# Reading an antibody interface, swap by swap

An isoleucine ended the target chain, and our starting antibody gathered around it, meeting both its side chain and its backbone. It belonged to a C_GCAxxG_C_C family protein from Flexistipes, possibly just one domain of that protein. Every structure and verdict you will meet here was a computer's prediction, not a measurement at the bench.

The target: MEKNLKEEITSYAVDEFKRGYFCSEIIVRAFEKFTGHRFSEEIHRGMTAFAEGIGSNGCICGAASAVTFVISTFEGRTNNKQNYKNAFDLSNNFMKEFKKEYGSACCRVITKNAAGKLGFGKFKHCPYITAFCALKVVELAQKHEWI

The starting antibody Fv, heavy and light: VH: DVQLQESGPSLVKPSQTLSLTCSVTGDSKGLFYFSWIRKFPGNRLEYMGYVTNKGRTAYNPSLKSRISITRDTSKNQYYLDLNSVTTEDTATYYCANTFRGYWGQGTLVTVSA VL: DIVLTQSPATLSVTPGNSVSLSCRASQSVRDWLHWYQQKSHESPRLLIKYVSLRESGIPSRFSGSGSGTDFTLSINSVETEDFGMYFCQQLDKPPYTFGGGTKLEIK

Numbering ran sequentially along each chain, and residues not labelled heavy or light are the target's. The heavy chain covered that terminal Ile147, a neighbouring hydrophobic patch, and the acidic Glu2 and Glu8. The light chain faced Tyr12 and the basic Arg19, Arg29, Lys33 and Arg38. Each candidate was compared with the parent sequence, the best design up to that point.

## 1. Heavy Arg100→Glu and light Ser52→Asp

With these swaps, the candidate was expected to be a much weaker binder. Heavy Arg100, in CDR-H3, had formed salt bridges with Glu2 and Glu8 and rested against Leu5. Glutamate paired with Lys3 instead, but put its negative charge beside Glu8. In CDR-L2, light Asp52 gained a salt bridge to Arg19. Reversing the charge at an acidic patch seemed the likelier culprit, although the swaps were not separated.

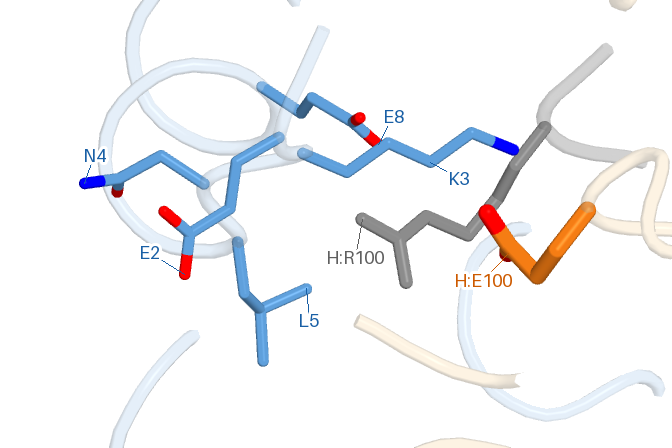
Heavy Arg100→Glu near Glu2, Lys3 and Glu8, with the old side chain gray, the new one orange and target residues blue. These views use one predicted model apiece and draw its polar contacts as dashes; the description keeps to bonds found in a majority of the models.

## 2. Heavy Tyr33→Phe

Here the modelled interface improved, and the candidate became the parent sequence. The CDR-H1 tyrosine had leaned on Thr35 and Gly36, which phenylalanine only grazed. Nearby, heavy Lys29 gained a backbone hydrogen bond to Gln142. Perhaps this spot had no use for a hydroxyl, but the contacts did not clearly explain the gain.

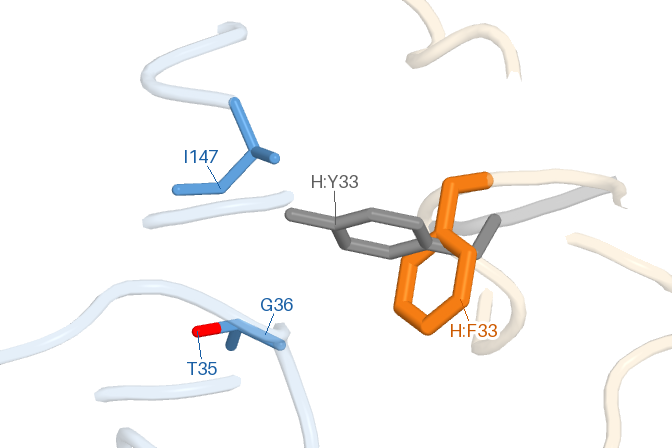
Heavy Tyr33→Phe beside Thr35, Gly36 and Ile147.

## 3. Light Trp32→Phe

Predicted binding stayed about level, and the parent sequence was kept. In CDR-L1, phenylalanine lay against Glu32, Lys33 and Arg38, just as tryptophan had. Long charged side chains have hydrocarbon stems that can rest on an aromatic face, and the smaller ring apparently offered enough surface.

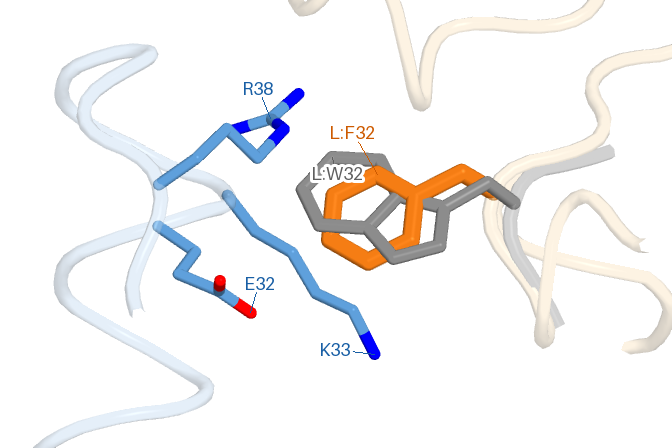
Light Trp32→Phe among Glu32, Lys33 and Arg38.

## 4. Heavy Phe33→Ile and heavy Arg56→Lys

This pair left the modelled interface essentially unchanged and was not adopted. Isoleucine settled against Gly36, where the ring had made only glancing contact. Heavy position 56, in CDR-H2, had no lasting target contact with either side chain. The result suggested that heavy position 33 could take a nonpolar residue without a ring.

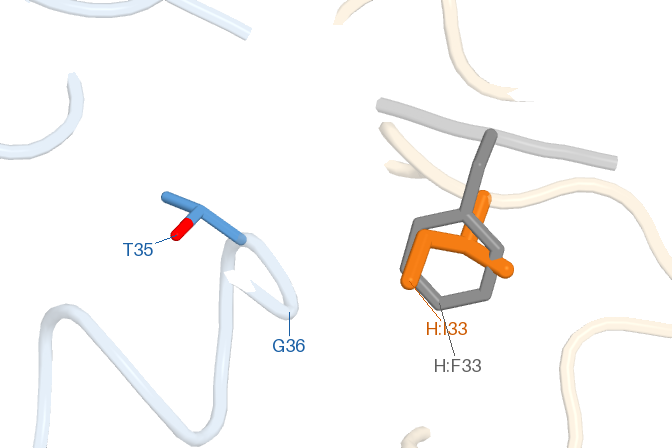
Heavy Phe33→Ile next to Thr35 and Gly36.

## 5. Heavy Arg56→Tyr

By the model, this candidate was about as likely to bind as the parent sequence, which remained in place. Like the arginine, tyrosine found no steady partner on the target. Trading a charge for a ring presumably mattered little because the position lay outside the working interface.

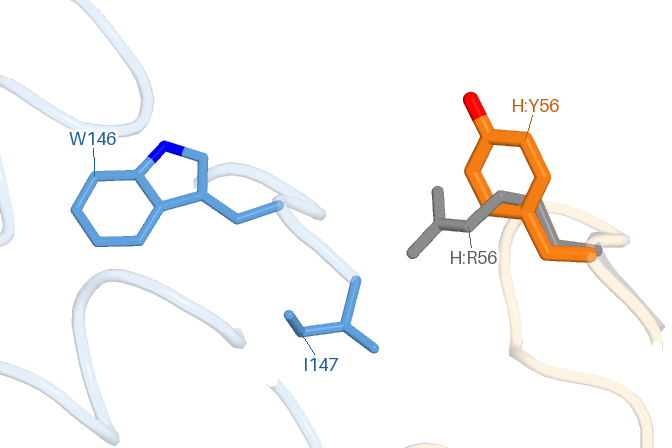
Heavy Arg56→Tyr, with Trp146 and Ile147.

## 6. Light Tyr50→Ser

The modelled interface deteriorated sharply, and the swap was dropped. This CDR-L2 tyrosine had nestled against Tyr12 and Lys33 while hydrogen bonding to the Lys33 backbone. Serine made hydrogen bonds of its own, with Arg19 and Lys33, but lost the packing. Polar contacts, it seemed, could not replace the broad surface of a ring.

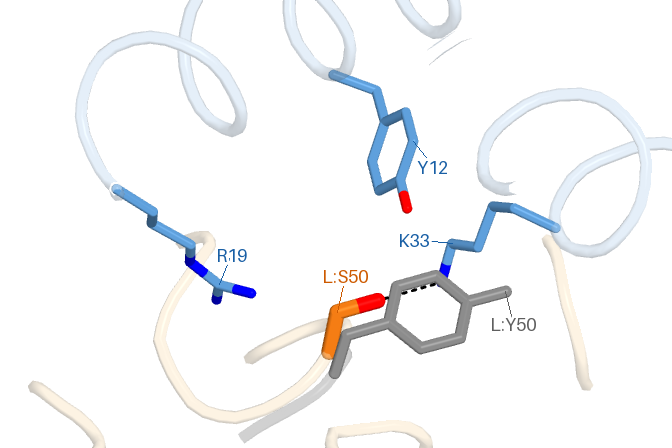
Light Tyr50→Ser near Tyr12, Arg19 and Lys33.

## 7. Light Leu91→Phe

This candidate was far less likely to bind, by the model. Yet the CDR-L3 residue kept its backbone hydrogen bond to Arg38, and heavy Phe99 even gained contact with Gly36. The contacts therefore left the loss unexplained. The larger ring may have crowded the antibody's own loops, but that was only a guess.

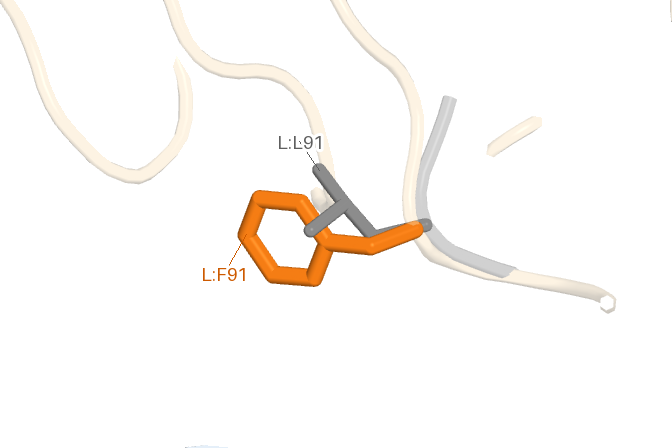
Light Leu91→Phe, with no target residue close enough to draw.

## 8. Heavy Phe99→Tyr and light Asp31→Arg

Together these swaps gave what was expected to be a far weaker binder. Heavy Phe99, in CDR-H3, had only brushed Glu32, Lys33, Gly36 and Arg38, whereas light Asp31, in CDR-L1, had formed salt bridges with Arg19, Arg29 and Lys33. The new complex could not be placed reliably, so there were no new contacts to read. An arginine facing that basic cluster would plausibly be repelled, though the added hydroxyl could also have contributed.

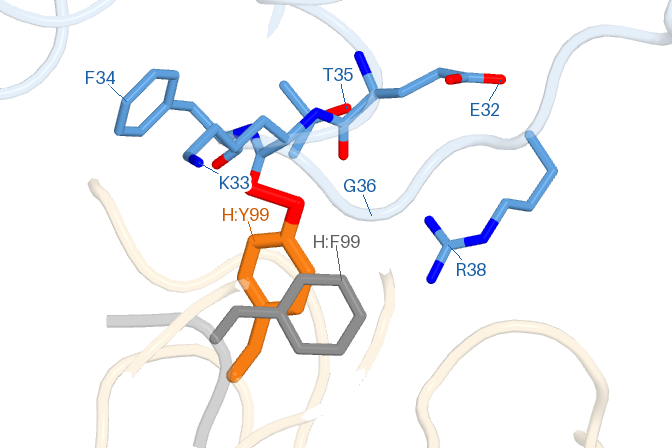
Heavy Phe99→Tyr, with Glu32, Lys33, Gly36 and Arg38.

## 9. Heavy Arg100→Lys and light Tyr50→Gly

The modelled interface deteriorated severely, leaving no trustworthy arrangement of the partners. Lysine preserved the charge that had paired with Glu2 and Glu8, while glycine removed the ring that had met Tyr12 and Lys33. Given the earlier serine result, losing the ring might have been enough. We could not tell whether lysine alone would have been tolerated.

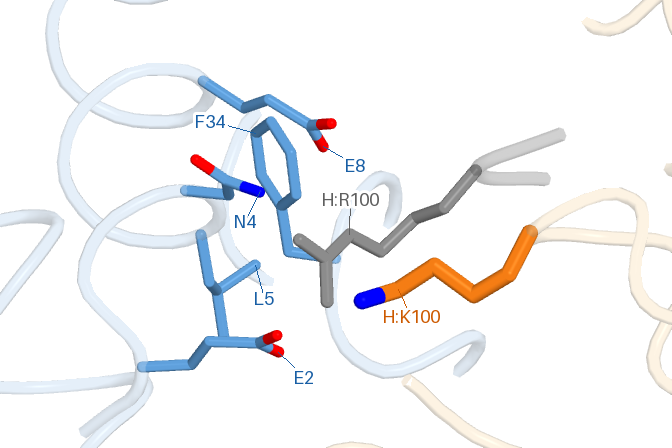
Heavy Arg100→Lys near Glu2, Leu5 and Glu8.

## 10. Light Arg30→Lys and light Leu53→Met

This candidate was expected to be a stronger binder, and both swaps entered the parent sequence. In CDR-L2, light Leu53 had touched Tyr12, and the longer, flexible methionine reached Glu16 as well. In CDR-L1, light Lys30 still sat near the like charge of Arg38. Meanwhile light Asp92 gained a salt bridge to Arg38, as light Leu91 and Tyr96 lost hydrogen bonds to it. The wider packing and new charge pair may both have helped, but neither swap could be credited alone.

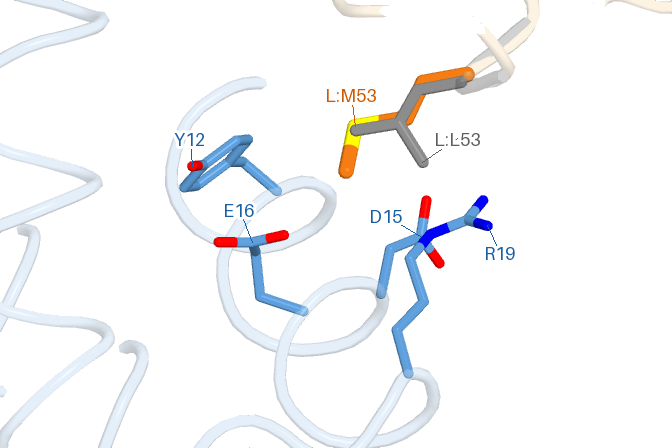
Light Leu53→Met beside Tyr12, Asp15, Glu16 and Arg19.

## 11. Light Asp31→Gln

The model made this candidate less likely to bind, so aspartate stayed. It had held salt bridges to Arg29 and Lys33, despite sitting near the negative Glu16. Neutral glutamine escaped that repulsion but merely rested against Lys33. The salt bridges appeared to be worth their price, which also fitted the earlier loss with arginine here.

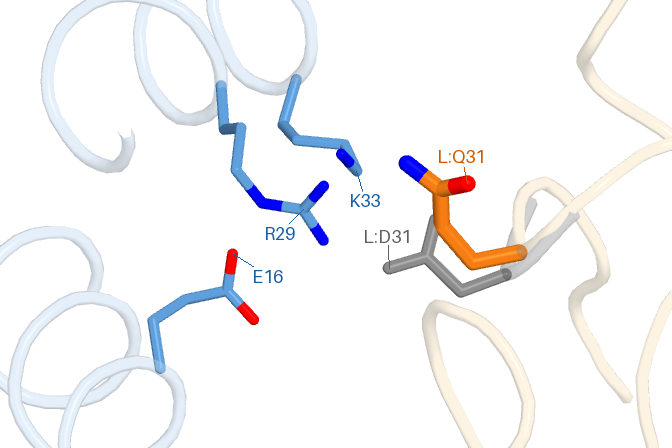
Light Asp31→Gln among Glu16, Arg29 and Lys33.

## 12. Heavy Phe99→Asp and light Trp32→Gln

By the model, binding became much less likely, and the complex had no dependable geometry. Both original rings had faced Glu32 and Lys33, the heavy one lightly and the light one closely, with the latter also meeting Arg38. Replacing them with polar groups probably stripped away packing surface, though the blame could not be divided.

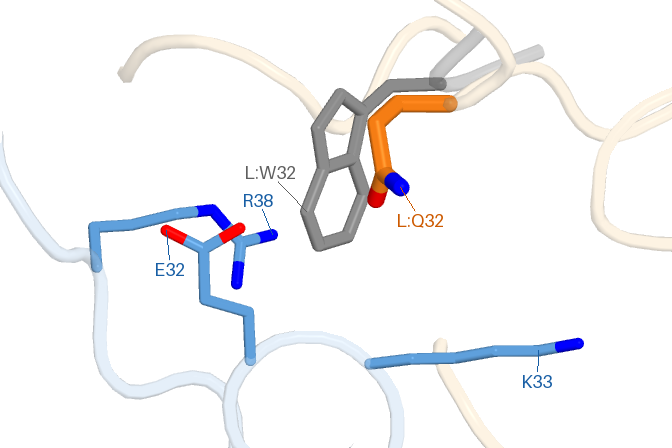
Light Trp32→Gln, with Glu32, Lys33 and Arg38.

## 13. Light Ser52→Arg

The modelled interface held roughly steady, and the parent sequence stood. Serine had hydrogen bonded to Arg19, while arginine lay against it, bringing like charges together. Added contact may have offset the repulsion, so charge alone was a poor guide at this position.

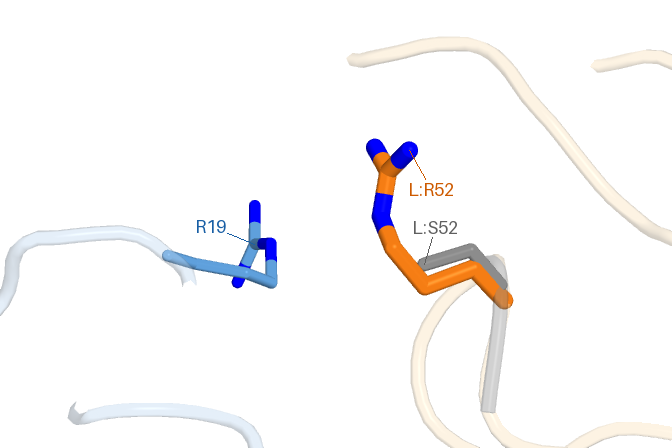
Light Ser52→Arg alongside Arg19.

## 14. Light Tyr50→Trp

This candidate was expected to bind about as well as the parent sequence, and tyrosine was retained. Tryptophan kept the packing with Tyr12 and Lys33 but gave up the hydrogen bond to the Lys33 backbone. Set beside serine and glycine, it suggested that aromatic bulk mattered more than that bond.

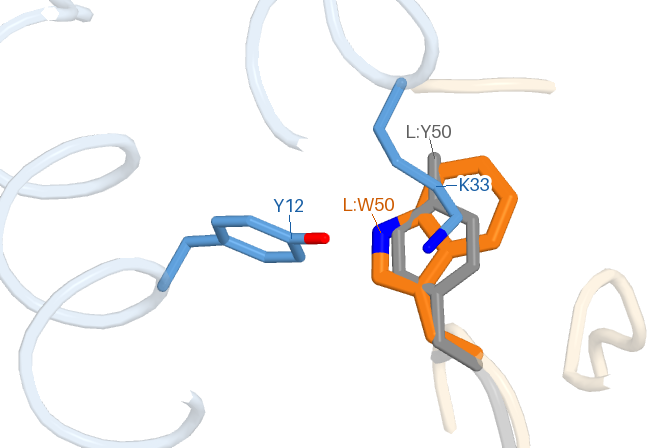
Light Tyr50→Trp against Tyr12 and Lys33.

## 15. Heavy Arg100→Asn and light Asp92→Gly

The result was expected to be a much weaker binder, and neither swap was kept. Heavy Asn100 made no stable contact, abandoning Glu2, Glu8 and Leu5. In CDR-L3, light Gly92 preserved the backbone hydrogen bond to Arg38 but could not form the salt bridge. Charge pairing thus vanished on both chains, and either loss might have driven the decline.

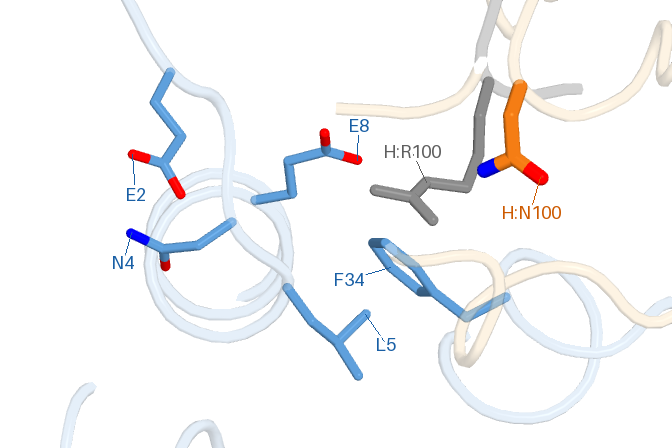
Heavy Arg100→Asn near Glu2, Leu5 and Glu8.

## What the target wanted

The best design was candidate 10, carrying heavy Tyr33→Phe, light Arg30→Lys and light Leu53→Met. It was expected to be a much stronger binder than the starting antibody, and its interface was modelled with confidence.

The final sequences: VH: DVQLQESGPSLVKPSQTLSLTCSVTGDSKGLFFFSWIRKFPGNRLEYMGYVTNKGRTAYNPSLKSRISITRDTSKNQYYLDLNSVTTEDTATYYCANTFRGYWGQGTLVTVSA VL: DIVLTQSPATLSVTPGNSVSLSCRASQSVKDWLHWYQQKSHESPRLLIKYVSMRESGIPSRFSGSGSGTDFTLSINSVETEDFGMYFCQQLDKPPYTFGGGTKLEIK

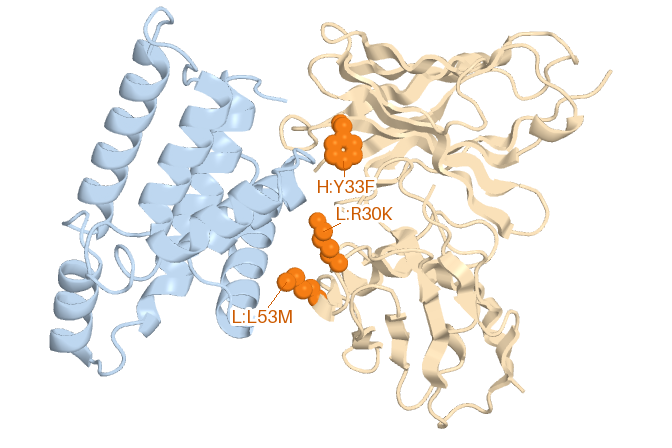
The whole final complex, with the target pale blue, the binder pale orange and side chains that differ from the start as orange spheres.

On the light chain, the predictions favored aromatic rings at position 50, against Tyr12 and Lys33, and at position 32, against Glu32, Lys33 and Arg38. They favored a negative charge at light position 31, facing Arg29 and Lys33. Light Met53 and Lys30 were favored as a pair, while light Asp92 complemented Arg38, although its worth was never isolated.

On the heavy chain, they favored a nonpolar residue at position 33 and keeping Arg100 opposite Glu2 and Glu8, with the caution that every swap of that arginine had a companion. Heavy Phe32 covered the patch formed by Phe34, Thr35, Val138, Ala141, Gln142 and Ile147, and heavy Thr52 and Lys54 also held the terminal isoleucine, but none of these was varied.

Heavy position 56 and light position 52 showed some tolerance. The predictions argued against shrinking light Tyr50, neutralizing light Asp31, putting a ring at light position 91, or removing the heavy Phe99 and light Trp32 rings together. Above all, they favored aromatic surface against the target's long side chains, with opposite charges facing its charged clusters.